A protein loop that mixes greasy side chains with charged ones and open backbone groups poses an awkward chemical problem. A binder must cover the nonpolar surface while offering new partners to any polar atoms it takes away from water. The site studied here, on the bacterial arsenate reductase ArsC, was largely of this kind. All structures were computed, and every effect came from comparing predicted interfaces, so nothing was measured.

The target sequence: MARRRVLFVCVENSNRSQMAEAFARLHGGDAVEALSAGSRPSGRINPKAVRFMAERGIDLSTHASKSLDEVTGEFDAVITMGCGDDCPWVPARRREDWALPDPRDMDDDGYRAVRDGIEARVKALLASL

The starting minibinder, 63 residues long: QRPLTLEEYLESGNPADWVRYLREMERRQRAAGLSKSTFRDENGFTVAELEEIFQRAYDRLYQ

Backbone model:
Amino acid sequence: MARRRVLFVCVENSNRSQMAEAFARLHGGDAVEALSAGSRPSGRINPKAVRFMAERGIDLSTHASKSLDEVTGEFDAVITMGCGDDCPWVPARRREDWALPDPRDMDDDGYRAVRDGIEARVKALLASL
Amino acid sequence: QRPLTLEEYLESGNPADWVRYLREMERRQRAAGLSKSTFRDENGFTVAELEEIFQRAYDRLYQ
């Protein structure tokens, strides 16, 4: 039985889309194939994303910042997260833009708020697939 | 002479080919320092127009 494929995209694939991917794996389990990519990948995971996701028991240090060129196939949903005009077209049945702020320069409470907001949106997305 | 029609793109039939073409056009667009609405391919389509054409073609596969 094919899993539902969900792609999360931001500019660098270093924080927002990585956190979304991880939450989709956590909450979707075997029902979901969660992927993420960047329109201009940085090649590293943001250390704050690693730290704040570790608070949720998730180890992002094993993840990779990836280009959209490394992602193939079609998706049940594609979620963009602040990539604007850099959001490339990907074959998908459903598209949403989560206009989430980049938490990079926020204080700890701000970063946690964005993380928790992503988790809530991921749960709602998975329930609607 | 004329721009390709939506039907002519649908005749190619393969979303993977559409993605491959778009990624190359996006690469050229960024190298030229232009936006998706100003860069044009050799057929006269902007990247934004190609995305709309391919999305409509994709939606027909799933109707």

At the start, the binder's second and third helices lay against the target loop carrying Trp89 and Pro91. Binder residues Trp18, Val19, Leu22, Glu51, Phe54 and Tyr58 surrounded that tryptophan, while Lys36, in a binder loop, reached the backbone of target Asp85 and Cys87. Every change was made in the binder, and each variant was built on the running best and compared with it.

The first variant put valine in place of Phe54 and arginine in place of Tyr58, both in helix 3. The predicted effect was strongly negative. Both rings had rested on target Trp89, and Tyr58 had also touched target Glu74, Pro91, Ala92 and Arg93. The variant could not be placed reliably on the target. Loss of aromatic packing was a plausible cause, though this variant could not separate the two changes.

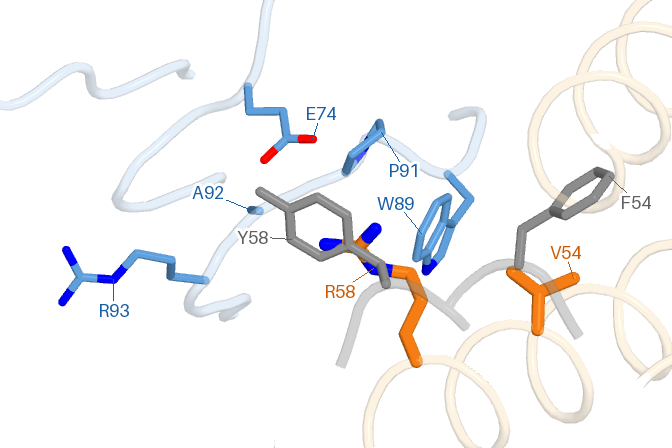
Arginine in place of Tyr58 and valine in place of Phe54, with old side chains gray, new ones orange, and target Glu74, Trp89, Pro91, Ala92 and Arg93 blue. Each close-up shows one of several predicted models, with close polar atoms joined by dashes; the text counts only contacts that most of the models share.

With phenylalanine in place of Tyr58 and arginine in place of Tyr62, the binder was predicted to bind more tightly, and this became the running best. Both tyrosines had hydrogen-bonded to target Glu74. Phe58 still lay against target Glu74, Pro91 and Ala92, while Arg62 formed a salt bridge with Glu74, despite sitting near the positive target Arg93. A charged partner may have suited the carboxylate better than hydroxyls did, but neither change was tested alone.

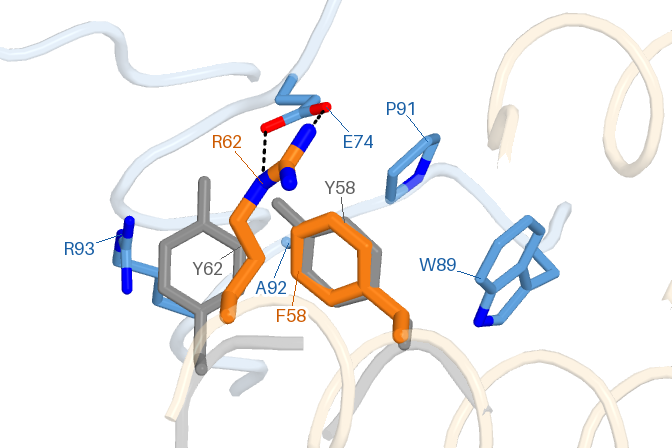
Phenylalanine in place of Tyr58 and arginine in place of Tyr62, with target Glu74, Pro91, Ala92 and Arg93.

Valine in place of Gln55, in helix 3, was predicted to be severely damaging. The glutamine had hydrogen-bonded to target Trp89 and Arg95 and to the backbone of Ala92. With valine, no dependable complex emerged. A short hydrocarbon side chain can neither donate nor accept hydrogen bonds, which probably left those groups poorly served.

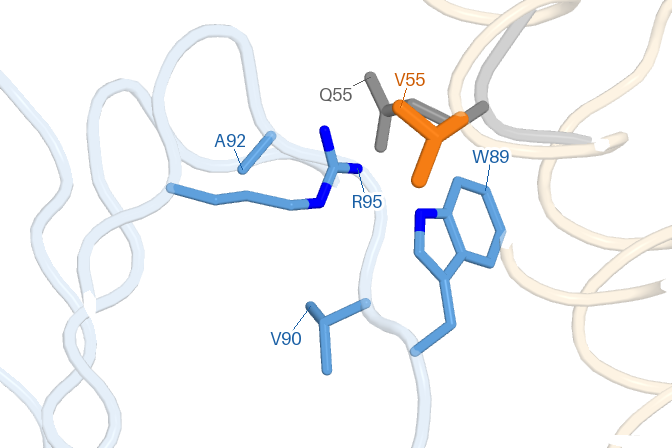
Valine in place of Gln55, with target Trp89, Ala92 and Arg95.

Tryptophan in place of Glu51, a turn earlier in the helix, was inferior by the score. The glutamate had leaned on target Trp89, and the indole also reached Pro88 and Arg95. Among other shifts, binder Arg23 gained a salt bridge with target Asp69, and Lys36 traded its hydrogen bond to the target Cys87 backbone for one to that of Asp85. The contacts did not clearly explain the loss, but broader contact was evidently no guarantee of improvement.

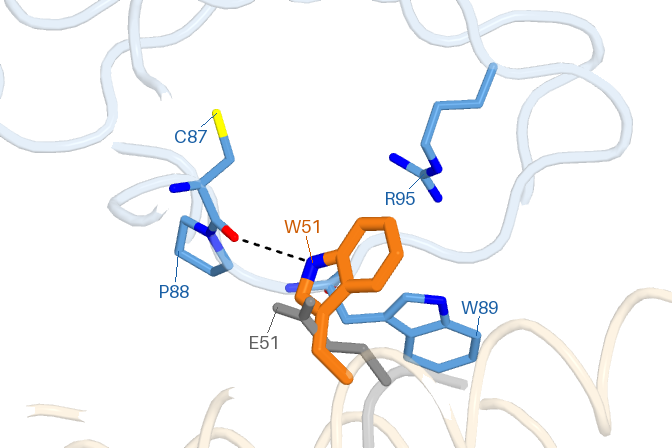
Tryptophan in place of Glu51, with target Cys87, Pro88, Trp89 and Arg95.

Threonine in place of Phe58 had a strongly negative predicted effect. The ring had covered target Glu74, Pro91 and Ala92, and without it the binder's position became uncertain. Threonine was probably too small and polar to cover that patch.

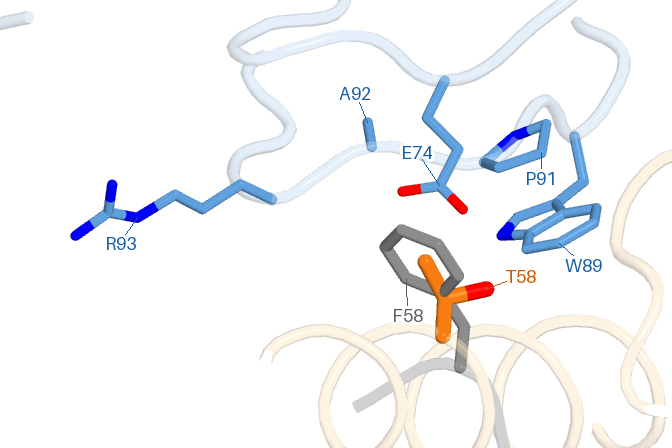
Threonine in place of Phe58, with target Glu74, Pro91 and Ala92.

The variant with leucine in place of Phe54 was predicted to bind far more weakly. Phe54 had touched only target Trp89, yet the leucine variant yielded no trustworthy arrangement. Since leucine is also hydrophobic, the position seemed to need the reach or flat face of a ring, a reading consistent with the earlier variant containing Val54.

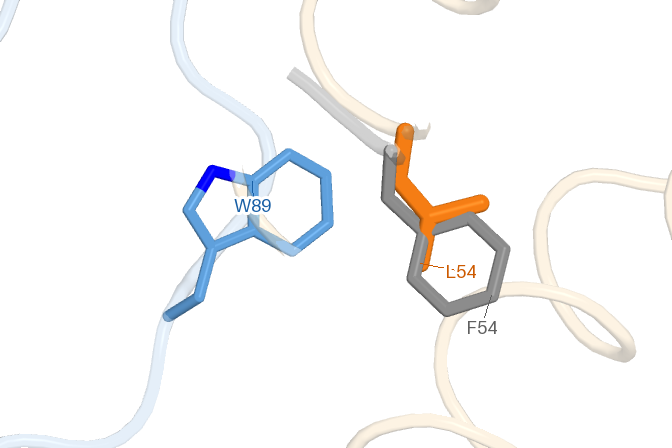
Leucine in place of Phe54, with target Trp89.

In helix 2, valine in place of Arg23 was predicted to be damaging. Arginine had hydrogen-bonded to the backbone of target Trp89, whereas valine made no lasting contact. A long side chain ending in hydrogen-bond donors apparently helped span the gap to the loop.

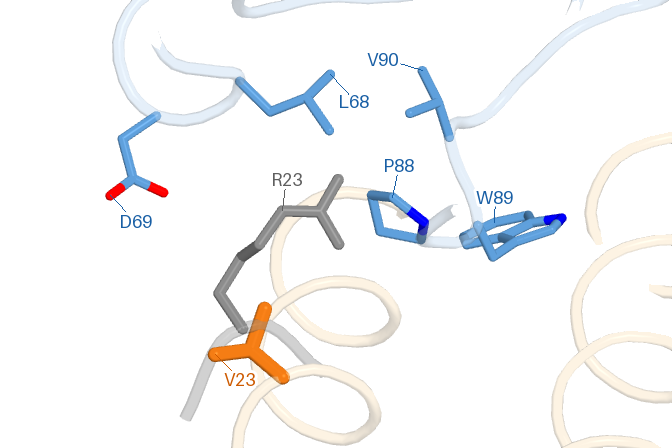
Valine in place of Arg23, with target Leu68, Asp69 and Trp89.

Methionine in place of the neighbouring Leu22 had a positive predicted effect and was carried forward. Both side chains lay against target Trp89, and the new contacts appeared farther along the helix. Binder Glu26 now touched target Pro88 and hydrogen-bonded to the Trp89 backbone, while binder Gln29 bonded to the backbone of target Asp85. Flexible, unbranched methionine may have let the helix settle better against the loop.

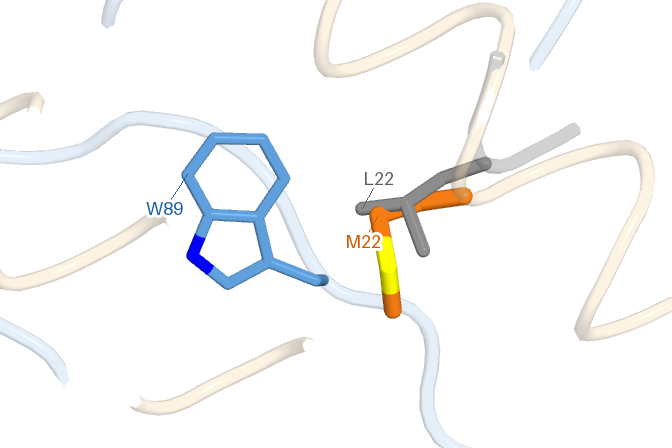
Methionine in place of Leu22, with target Trp89.

With methionine in place of Gln55, the design was predicted to bind more weakly. Methionine kept contact with target Arg95 but lost the hydrogen bonds to Trp89, Arg95 and the Ala92 backbone. Because it is close to glutamine in length, the result suggested, as valine had, that the polar amide mattered.

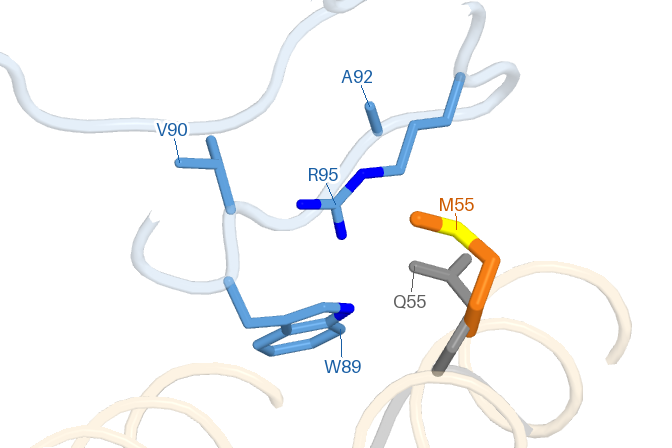
Methionine in place of Gln55, with target Trp89, Ala92 and Arg95.

Methionine in place of Arg23, together with valine in place of Phe58, was far inferior by the score. The changes removed a hydrogen-bond donor for the target Trp89 backbone and the ring over target Pro91, and no reliable binding geometry remained. Their shares of the loss were unknown, although each position had already proved sensitive to a different change.

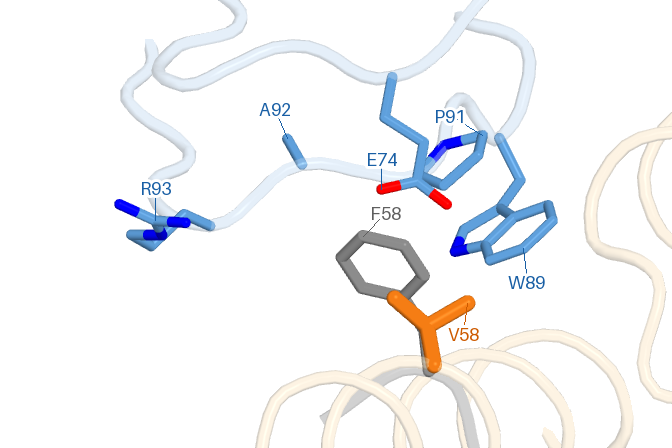
Valine in place of Phe58, with target Glu74, Pro91 and Ala92.

Glutamine in place of Glu26, in helix 2, was predicted to be advantageous and joined the running best. Glutamate had contacted target Pro88 and the Trp89 backbone, whereas glutamine hydrogen-bonded to the backbone of Asp85 and Cys87. Binder Gln55 meanwhile stopped packing against target Arg95. Unlike a carboxylate, an amide can donate to backbone carbonyls, and removing a negative charge near target Asp85 and Asp86 may also have helped.

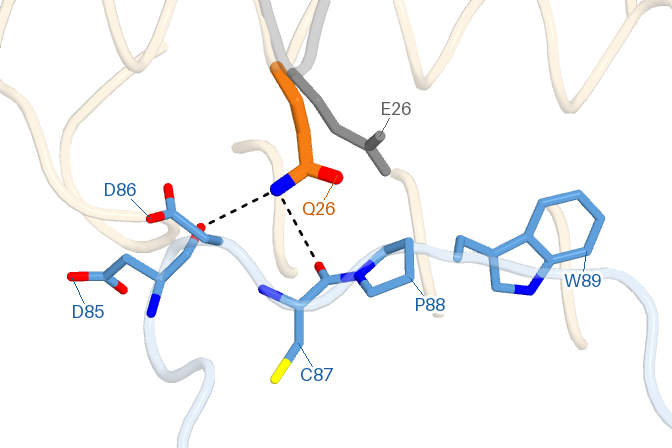
Glutamine in place of Glu26, with target Asp85, Cys87, Pro88 and Trp89.

A turn farther along, tyrosine in place of Arg30 was predicted to be tolerated, with about the same score, so arginine stayed. A salt bridge with target Asp86 gave way to packing against target Arg40. Either the two interactions were of similar worth, or neither contributed much.

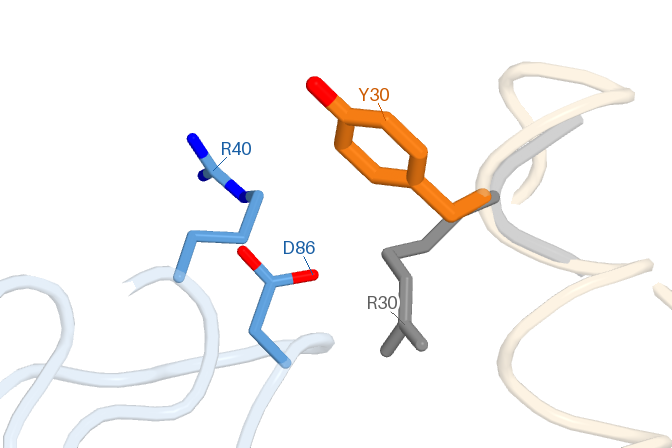
Tyrosine in place of Arg30, with target Arg40 and Asp86.

For arginine in place of Gln26 combined with glutamate in place of Gln55, the predicted effect was strongly negative. Both amides had hydrogen-bonded to the target, Gln26 at Asp85 and Cys87 and Gln55 at Trp89, Ala92 and Arg95. The new complex was too uncertain to interpret. Arginine may have been too long, or glutamate's inability to donate may have mattered, but the paired change could not settle this.

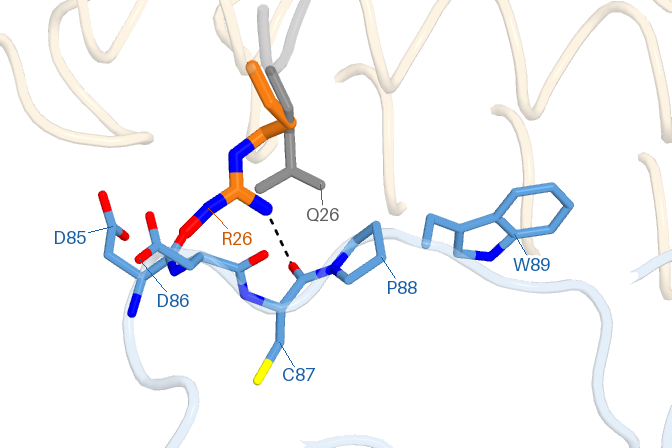
Arginine in place of Gln26, with target Asp85, Asp86 and Cys87.

Tyrosine in place of Pro15, early in helix 2, had an essentially neutral predicted effect and was not kept. Proline had rested on target Pro91, while tyrosine lay against Glu74. That such different side chains served about equally suggested a permissive position.

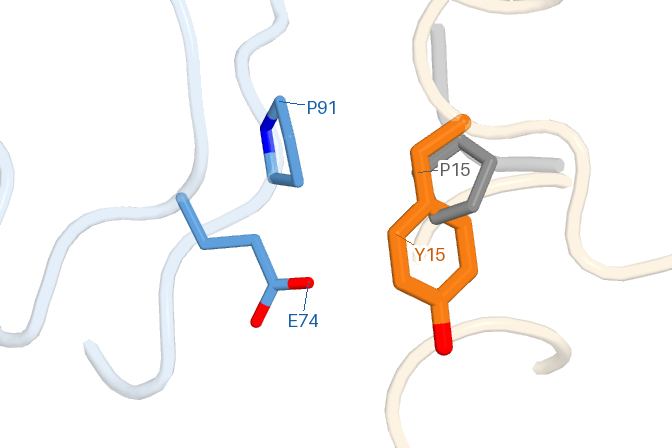
Tyrosine in place of Pro15, with target Glu74 and Pro91.

Histidine in place of Phe58 was predicted to be severely damaging. It still touched target Glu74 and Pro91 and added a hydrogen bond to Glu74, but lost contact with Ala92. Taken with the threonine result, this suggested that the patch favored a large, mostly nonpolar ring, and that a hydrogen bond could not make up for its absence.

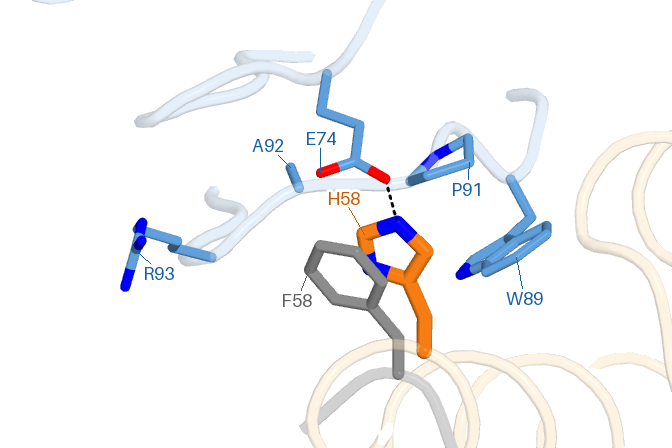
Histidine in place of Phe58, with target Glu74, Pro91 and Ala92.

Alanine in place of Tyr9, in helix 1, was superior by the score and gave a new running best. Neither residue made persistent contact with the target, so the contacts offered no explanation. Alanine favors helices, and an indirect effect through the binder's own fold was possible.

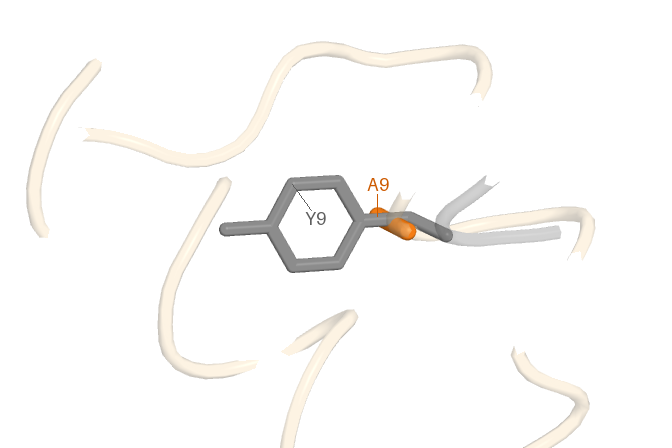
Alanine in place of Tyr9, with no target residue near enough to be drawn.

With isoleucine in place of Val19, in helix 2, the binder was predicted to bind far more weakly. Both side chains touched target Trp89 and Pro91. Elsewhere, however, binder Pro15 lost contact with Pro91, and Arg62 lost its salt bridge with target Glu74 while coming to rest against Arg93. Extra bulk on a side chain that branches next to the backbone may have nudged the binder out of alignment.

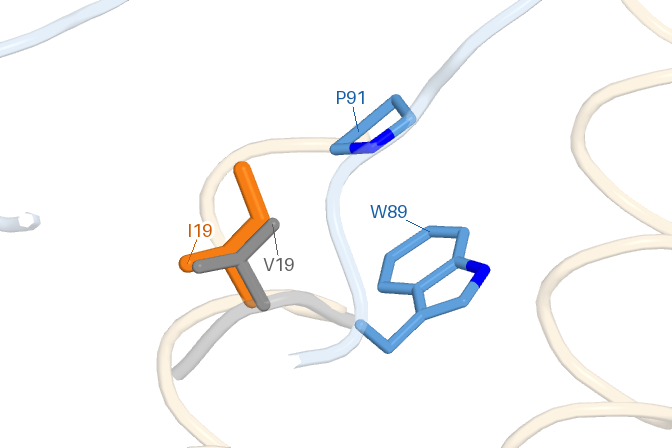
Isoleucine in place of Val19, with target Trp89 and Pro91.

Tyrosine in place of Val19 was predicted to be tolerated, without a clear gain, and valine was retained. The ring kept the contacts with target Trp89 and Pro91, added Val90, and hydrogen-bonded to the Leu68 backbone. Binder Arg23 left the Trp89 backbone to touch target Leu68 and form a salt bridge with Asp69. Size alone therefore could not explain the isoleucine result, and shape or compensating contacts probably made the difference.

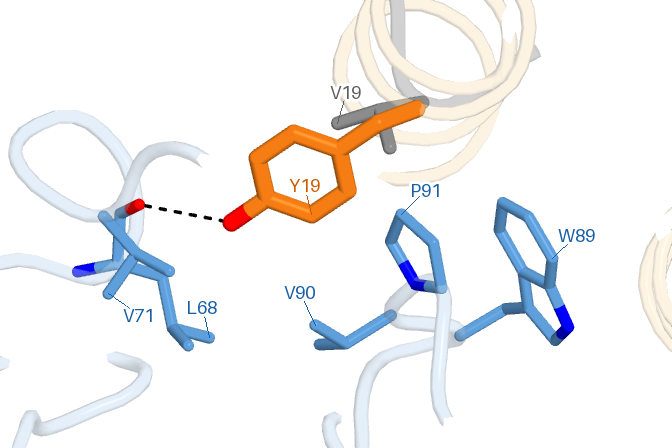
Tyrosine in place of Val19, with target Leu68, Trp89, Val90 and Pro91.

Arginine in place of Lys36, in the loop between helices 2 and 3, was far inferior by the score. It preserved the positive charge and the hydrogen bonds to target Asp85 and Cys87, but no longer packed against Cys87. So small a difference hardly explained so large a loss, although the broad guanidinium group may have fitted less well than lysine's compact amine.

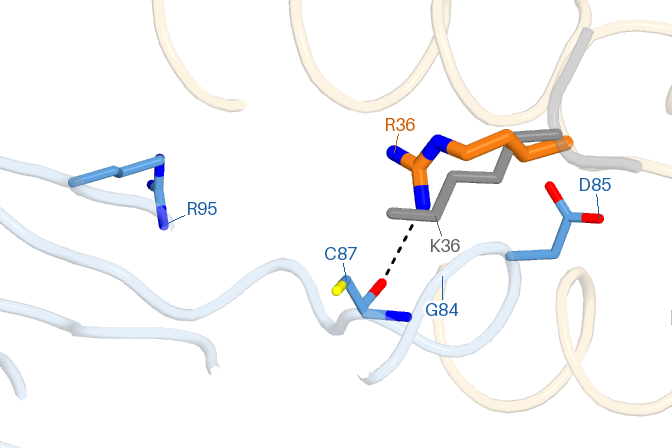
Arginine in place of Lys36, with target Gly84, Asp85 and Cys87.

The overall best design carried alanine in place of Tyr9, methionine in place of Leu22, glutamine in place of Glu26, phenylalanine in place of Tyr58 and arginine in place of Tyr62. It was far superior to the start by the score, and its interface was predicted with confidence.

Its sequence: QRPLTLEEALESGNPADWVRYMREMQRRQRAAGLSKSTFRDENGFTVAELEEIFQRAFDRLRQ

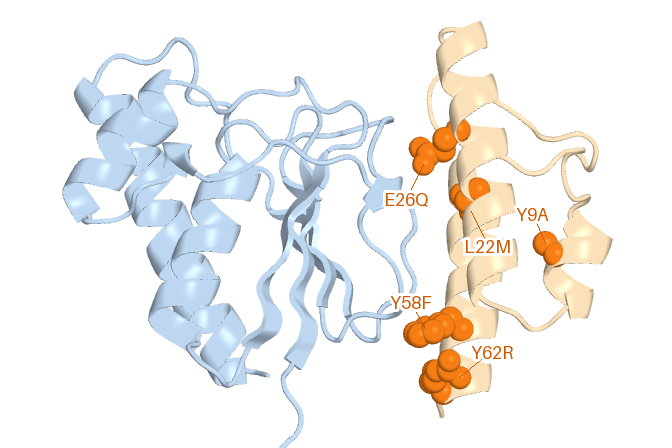
The whole final complex, with the target pale blue, the binder pale orange and the side chains that differ from the start as orange spheres.

Overall, the predictions favored a closely fitted nonpolar cradle for target Trp89 and Pro91. On the binder, that meant phenyl rings at positions 54 and 58, flexible methionine at 22, and valine or tyrosine at 19, beside the untested Trp18. Around the cradle, they favored hydrogen bonds to the target loop's backbone, from neutral amides at binder positions 26 and 55, arginine at 23 and lysine at 36. Arginine at 62, facing target Glu74, was favored in combination with Phe58. Binder positions 15 and 30 left some freedom, and alanine was preferred to tyrosine at 9, away from the interface.

The changes to avoid, according to the predictions, were smaller or much more polar side chains at binder positions 54 and 58, nonpolar replacements at 23 and 55, a negative charge at 26 and tryptophan at 51. Even close chemical relatives, namely isoleucine at 19, arginine at 36 and leucine at 54, were strongly disfavored, so this target appeared to want a matching shape as much as a matching type of side chain.